Interviewer: The site on this lipopolysaccharide core biosynthesis protein from Enterobacteriaceae combines an exposed strand edge, nonpolar side chains and charged neighbours. How does a 63-residue minibinder cover the greasy surface while satisfying the polar groups?

The target is: MIIEYIEGIELVDMPEISDEVRGKIKQSIYSLHQHGMVSGDPHKGNFILQGNEIRIIDLSGKRPSRQRKAKDRIDLERHYGIKNNVRDIGFYLLIYKKKLRNFLRRIKGKGKR

The starting binder is: QSYVSLNIRASKKKARIYFKRIKKSIKKKGIPFLKYSKKKHSYLIIYKDKNKIYRILIEIKDN

Predicted structure:
């Protein structure tokens, strides 16, 4: 009773994504993080809906970090409207990294004058 | 009974890396496998943690 040959639908081909499917996407990414992996780019092109289950395509080979897990969760909200309620140290470190990068870019922009 | 599925499709090289990484993660927690298998086109891990059964399938791309 294995579902190994059930046809799937790529999310890019779906006109709408239901709240149920969003929940399954969230569960899949959070489960991925639980098992020491990150997606790295959780856009619609990386998912197949197959028999009420989500299949993830093309995972990052990078080692997990709190920041990379936080980025996945932020990207889930951006792509699917899945609210990110996890405000851990990885989330705040990611924010501080963005602030520092923007500051350095601003300094380099002033140097062009 | 709660059932959690994680399904991944990857190239052969990445699938092998993910399979090893997932196994290591579970073993580090001291959780025994209910089933794990290596097949021509897939890797499968099933384990139980508290009241949940986790099924992790890594499908190998044909290309």
């Amino acid at each position: 009773m294995i579902i190994e040959y059930i046809e799937g639908i790529e999310l890019v081909d779906m006109p709408e994504i239901s709240d149920e499917v969003r929940g399954k996407i969230k569960q899949s990414i959070y489960s991925l993080h639980q098992h020491g992996m990150v997606s790295g780019d959780p856009h619609k092109g990386n998912f197949i809906l197959q028999g009420n289950e989500i299949r993830i395509i093309d995972l990052s080979g990078k080692r997990p970090s709190r920041q990379r897990k936080a980025k996945d969760r932020i990207d889930l909200e951006r792509h699917y409207g899945i609210k990110n309620n996890v405000r851990d140290i990885g989330f705040y470190l990611l924010i501080y990294k963005k602030k520092l990068r923007n500051f350095l870019r601003r300094i380099k922009g002033k140097g062009k004058r | 009974q709660s059932y959690v599925s994680l399904n991944i499709r990857a190239s052969k090289k990445k699938a092998r890396i993910y399979f090893k990484r997932i196994k290591k993660s579970i073993k580090k927690k001291g959780i025994p496998f209910l089933k794990y298998s290596k097949k021509k086109h897939s890797y499968l891990i099933i384990y139980k943690d508290k009241n949940k059964i986790y099924r992790i399938l890594i499908e190998i791309k044909d290309n």

Designer: Its first strand pairs with target I56 and D58, while its helix lies against target H35, M37 and L59. All structures and outcomes here come from computation, with no measurement behind them. Each trial alters the best binder so far, the incumbent.

Interviewer: Tell me whether Y36V, at a second-strand position with no steady target contact, affects binding.

Designer: It doesn't appear to in the prediction. Valine makes no lasting contact either, and although binder I8 loses its contact with target M37, the starting design remains the incumbent.

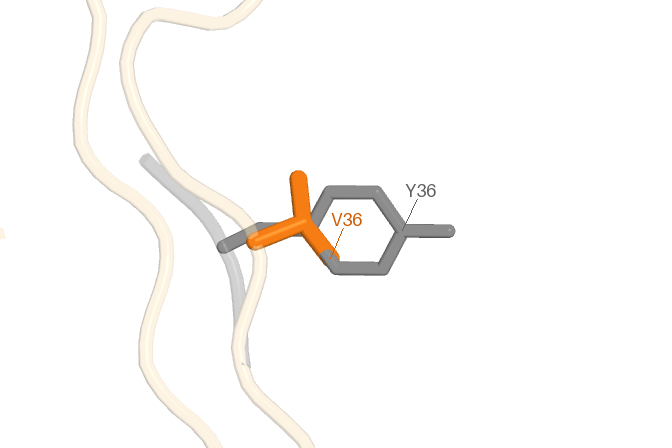
Y36V, with the old side chain gray and the new one orange; target residues, blue in these close-ups, are too distant to appear. In every panel, a dashed line is a polar contact in that particular model; the text goes by what most predictions agree on, which may be fewer bonds.

Interviewer: Binder R9 rests against target R55 and pairs its backbone with target I56 and D58. What is the impact of R9F?

Designer: Predicted binding strength falls sharply, and no reliable bound arrangement emerges. A bulky, rigid ring may not fit beside the paired strands. Arginine stays.

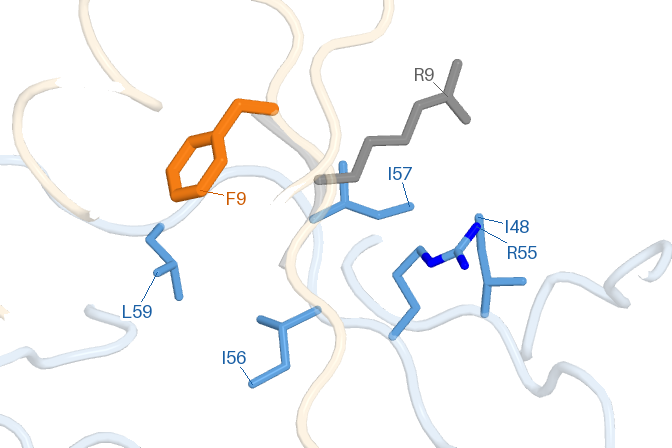
R9F laid onto the earlier pose, with target R55, I56 and I57.

Interviewer: In the binder's helix, I22 touches target H35 and M37. Is I22V predicted to bind more tightly or more loosely?

Designer: More tightly, so it becomes the incumbent. Valine keeps both contacts, though binder I26 loses touch with target H35. Having one less carbon may let the helix settle more comfortably.

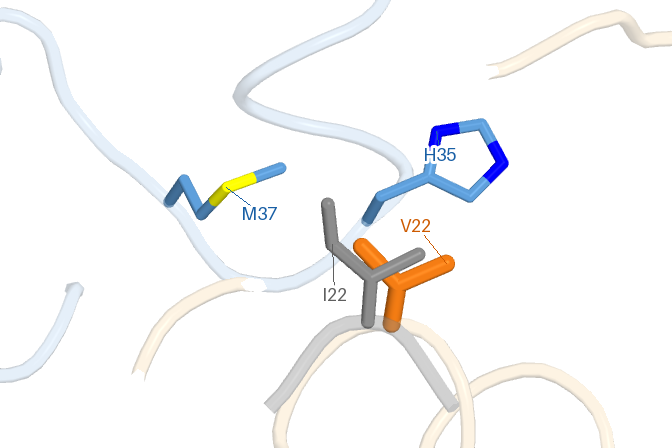
I22V beside target H35 and M37.

Interviewer: Binder D62 sits in a loop without a regular target partner. How does D62Y affect the favourability of binding?

Designer: As computed, it is essentially unaffected. Tyrosine finds no steady partner either, so its ring probably buries little surface. The change is left out.

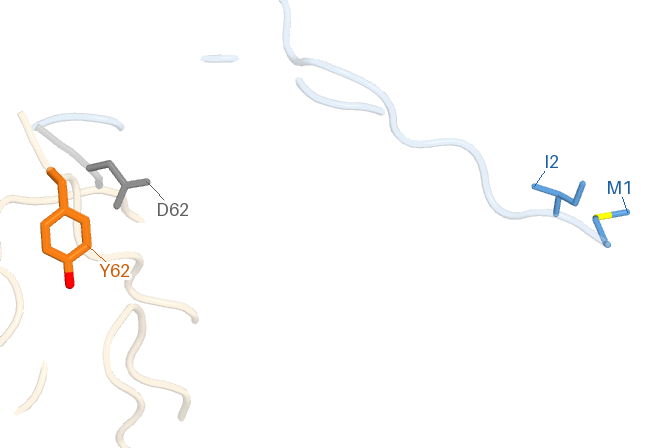
D62Y with target M1 and I2.

Interviewer: On the binder's first strand, L6 lies against target S28, S31 and L32. Would you expect L6M to help engagement?

Designer: No, it should hinder it severely, and the binder can no longer be placed with confidence. Methionine is also nonpolar, so leucine's branched shape may be what suits this target helix. Leucine stays.

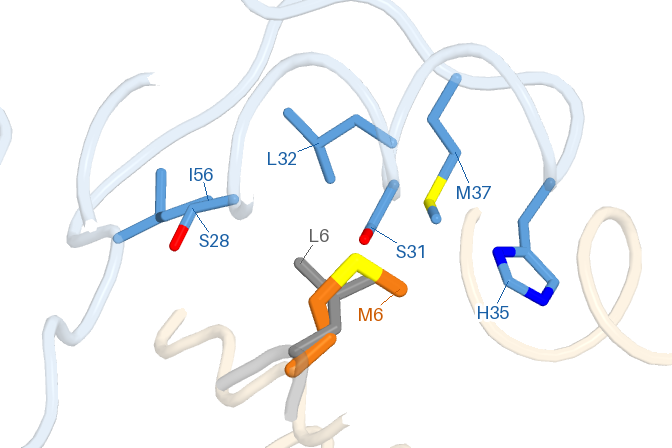
L6M among target S28, S31, L32 and H35.

Interviewer: Nearby, binder I8 contacts target L32, M37 and L59. Tell me whether I8M affects binding.

Designer: It seems to: predicted binding weakens, and the change is dropped. Methionine reaches the same residues, so the contacts don't explain the loss. Its flexible chain may cost more to hold still.

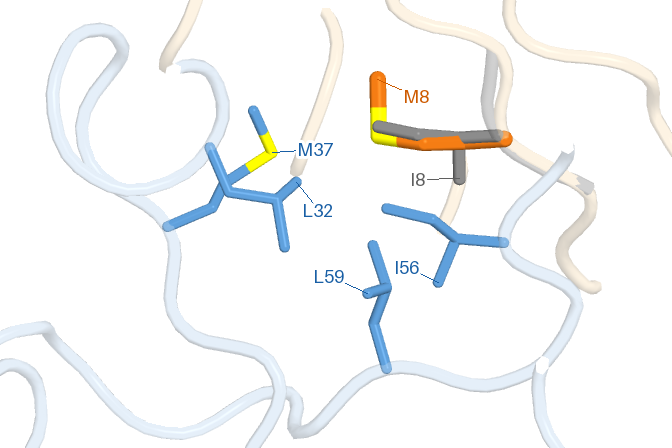
I8M with target L32, M37, I56 and L59.

Interviewer: The binder's own I56, on its fourth strand, leans on target H35. Identify the impact of I56L.

Designer: Modelled binding strength decreases. Leucine only grazes H35, binder S25 loses contact with that histidine, and binder R21 loses its hydrogen bond to the backbone of target K62. Moving the side chain's branch may unsettle the neighbouring helix. Isoleucine stays.

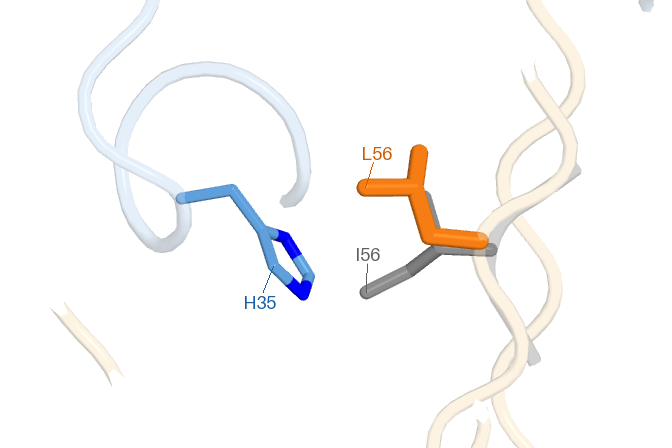
Binder I56L next to target H35.

Interviewer: Binder V22 sits against target H35 and M37. Should V22S bind more tightly or more loosely than the incumbent?

Designer: More loosely, by the prediction. Serine hardly reaches either residue, and is probably too small and polar to replace valine's packing. Valine is kept.

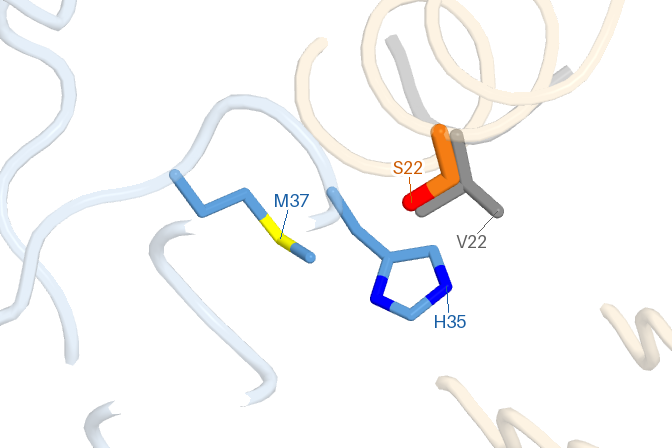
V22S with target H35 and M37.

Interviewer: How does V22R, replacing the same valine against target H35 and M37, affect the favourability of binding?

Designer: The computed favourability drops steeply, with no dependable placement of the binder. Arginine probably forces too much bulk, along with a charge, into a tight space. The incumbent stands.

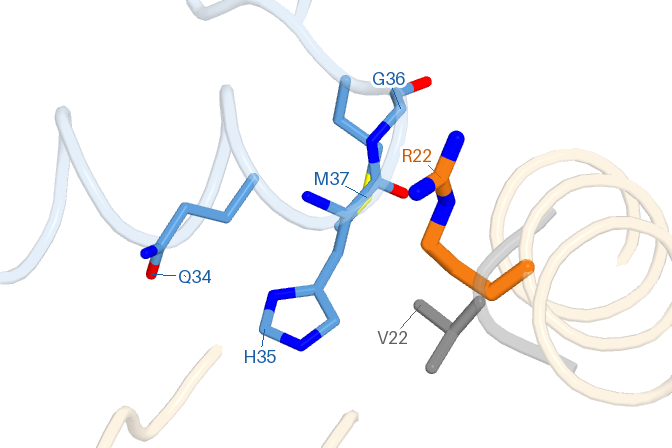
V22R superimposed on the earlier pose, with target Q34, H35, G36 and M37.

Interviewer: The binder's R55, on the fourth strand, just brushes target E53. Would you expect R55E to help?

Designer: No, it should hinder engagement, so arginine stays. Glutamate makes no steady target contact. Reversing the charge near E53 may turn a weak attraction into repulsion, which needs no direct touch.

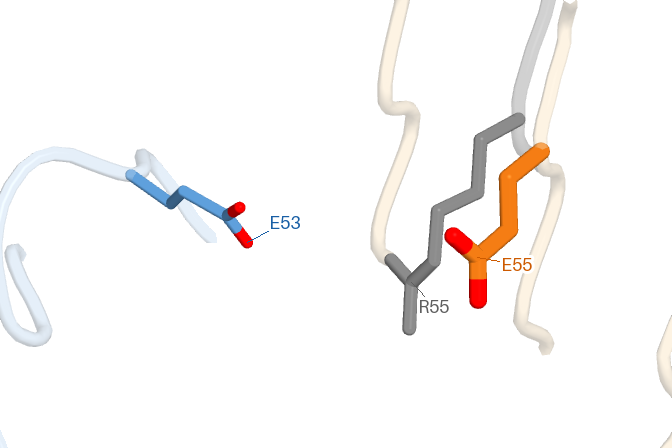
Binder R55E near target E53.

Interviewer: K27, in the binder's helix, has no consistent contact with the target. Does K27R affect binding?

Designer: It seems to: predicted binding improves, and K27R joins I22V in the incumbent. Arginine keeps the positive charge and likewise has no steady target partner, so the contacts leave this gain unexplained.

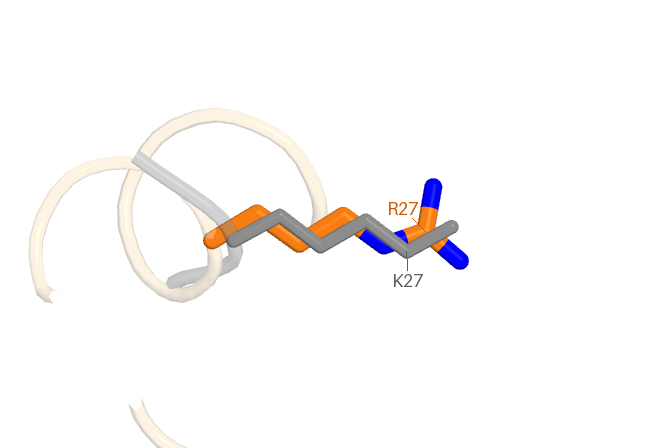
K27R, with no target residue near enough to draw.

Interviewer: Binder S5, on the first strand, lightly touches target Q27, S28 and E53. What is the impact of S5P?

Designer: Predicted binding strength increases greatly, and the change is carried forward. Proline settles against target E53. Its ring restricts the backbone, which may hold this stretch in a shape ready for binding.

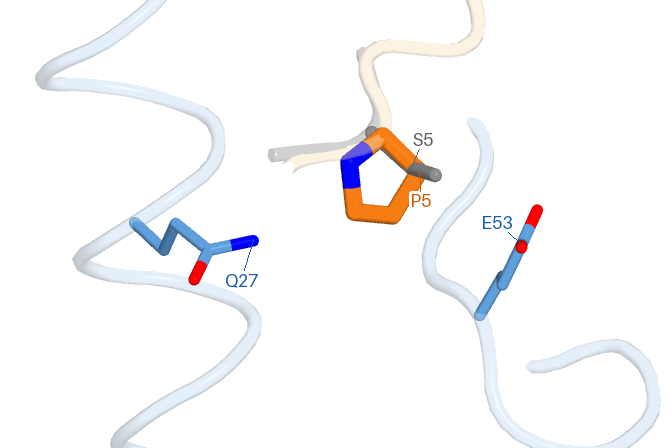
S5P with target Q27 and E53.

Interviewer: Binder V22 still meets target H35 and M37. Is V22H expected to bind more tightly or more loosely?

Designer: Far more loosely, with no convincing complex predicted. Histidine's polar ring is probably too wide here. Together with the other substitutions, that suggests a small nonpolar space, and valine stays.

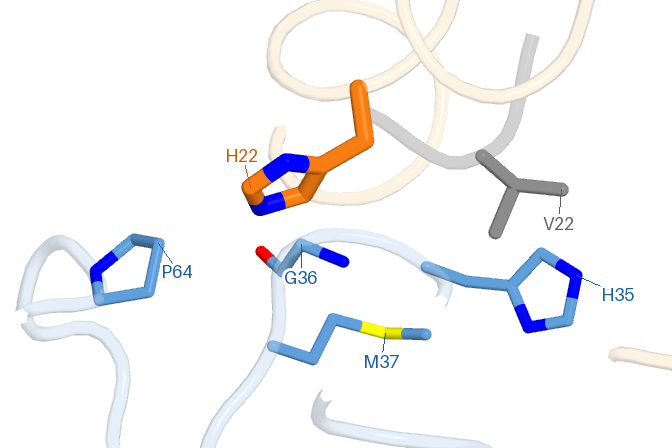
V22H laid onto the earlier pose, with target H35, G36, M37 and P64.

Interviewer: Early in the binder's first strand, V4 rests on target Q27. How does V4I affect the favourability of binding?

Designer: It is about the same in the prediction, so the incumbent holds. Isoleucine touches the same glutamine, and its extra carbon apparently adds little.

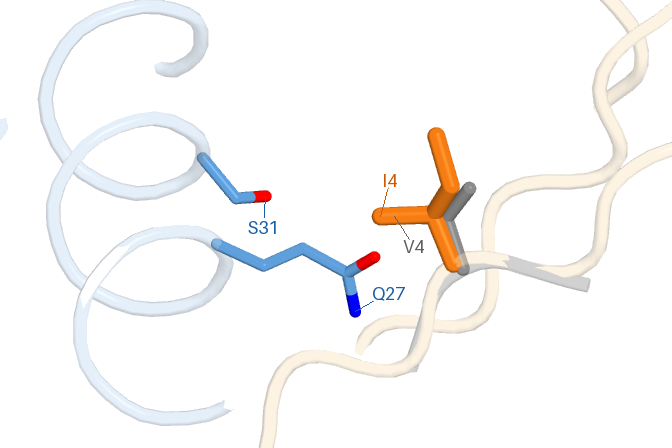
V4I beside target Q27 and S31.

Interviewer: Would you expect V4S, putting a polar group where valine touches target Q27, to help?

Designer: No, predicted engagement seems unaffected. Serine forms a hydrogen bond to Q27, perhaps just offsetting the lost packing and the cost of shedding water. The change isn't kept.

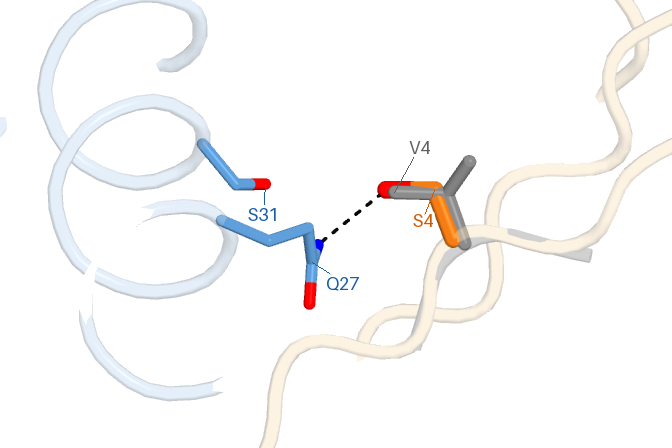
V4S beside target Q27 and S31.

Interviewer: Return to binder I8, against target L32, M37 and L59. Tell me whether I8L affects binding.

Designer: It doesn't appear to, as modelled. Leucine keeps those contacts and adds target I56, without displacing the incumbent. Since methionine fares worse, this patch may prefer a branched nonpolar side chain.

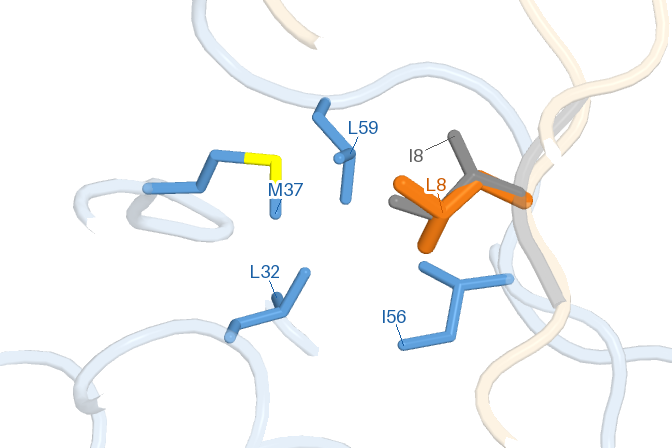
I8L among target L32, M37, I56 and L59.

Interviewer: Identify the impact of V4E, which puts a charge where the binder's valine meets target Q27.

Designer: Computed binding strength is largely unaffected. Glutamate lies against Q27, and the backbone of binder P5 gains a hydrogen bond to that residue. Valine stays, though the position seems tolerant, perhaps because it is partly exposed.

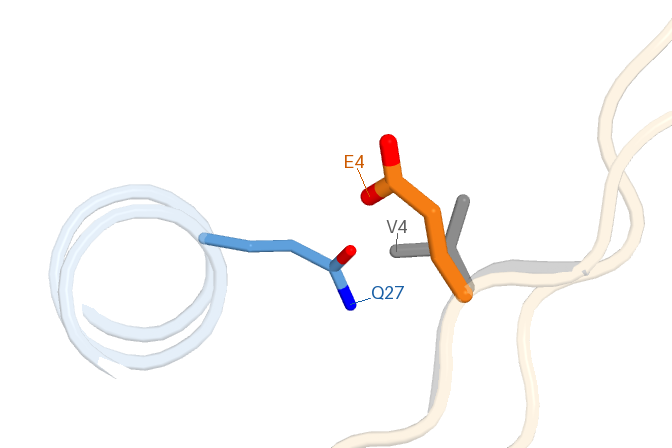
V4E with target Q27.

Interviewer: Y18, in the binder's helix, covers target M37 and L59 and hydrogen-bonds to the backbone of target L59 and S60. Should Y18S bind more tightly or more loosely?

Designer: Much more loosely, according to the prediction, which gives no trustworthy bound position. Serine retains a hydroxyl but probably cannot reach that backbone, and it has no ring to cover the nonpolar surface. Tyrosine stays.

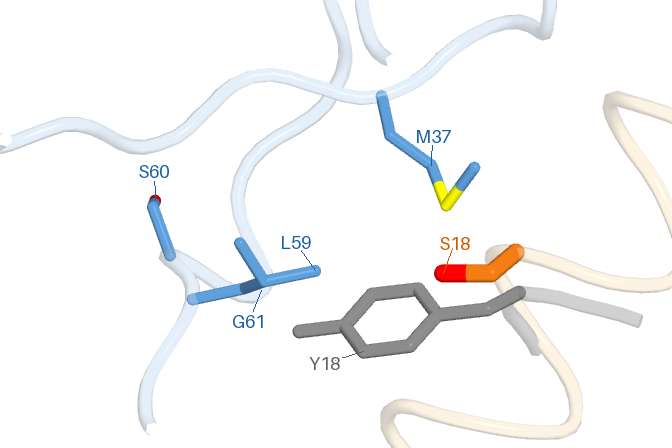
Y18S superimposed on the earlier pose, with target M37, L59, S60 and G61.

Interviewer: Binder R9 now pairs its backbone with target I56, touches target I57 and sits near the like charge of target R55. How does R9V affect the favourability of binding?

Designer: The predicted favourability hardly moves, so arginine remains. Valine preserves the backbone pairing and the I57 contact. Those probably matter more than charge here, provided the side chain fits, as phenylalanine apparently does not.

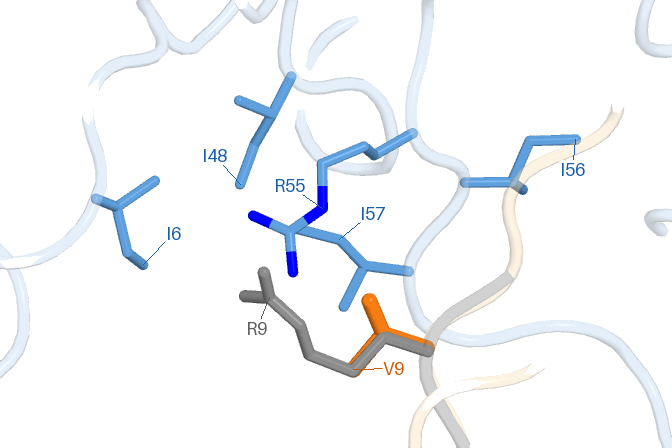
R9V with target R55, I56 and I57.

Interviewer: Which design comes out best overall?

Designer: The one carrying S5P+I22V+K27R. It is predicted to bind far better than the starting design, and its interface is modelled with confidence.

Its sequence is: QSYVPLNIRASKKKARIYFKRVKKSIRKKGIPFLKYSKKKHSYLIIYKDKNKIYRILIEIKDN

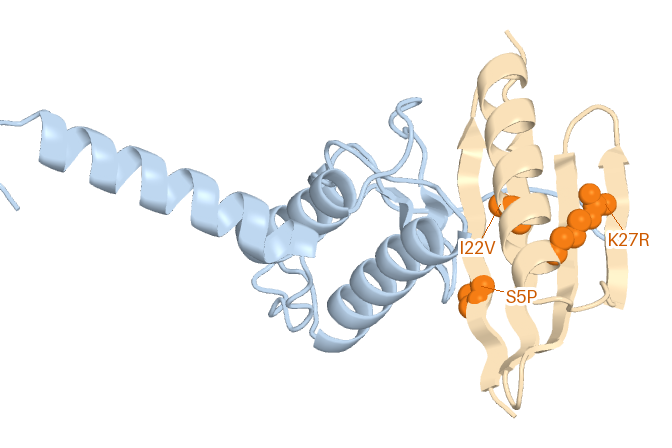
The final complex, with the target pale blue, the binder pale orange and the side chains of S5P+I22V+K27R as orange spheres.

Interviewer: What does this target want from a binder?

Designer: The predictions favour a strand paired with the backbone of target I56, with branched nonpolar side chains alongside: leucine at binder position 6, and isoleucine or leucine at 8. Proline is favoured at 5, while 4 accepts varied chemistry and 9 takes arginine or valine. On the binder's helix, they favour tyrosine at 18 for both packing and hydrogen bonds, a small valine at 22 against target H35 and M37, and, for unclear reasons, arginine at 27. On its fourth strand, they favour arginine at 55 and isoleucine at 56.

Other modelled contacts go untested by any trial: binder N7 hydrogen-bonds to target E53 and the strand edge, binder R21 to the backbone of target G61 and K62, and binder Y47 to target H35, while binder E59 forms a salt bridge with target R55.

In the binder, the predictions argue against methionine at 6 or 8, phenylalanine at 9, serine at 18, bulky or polar residues at 22, glutamate at 55 and leucine at 56. At the closely packed positions, shape appears to count as much as nonpolar character.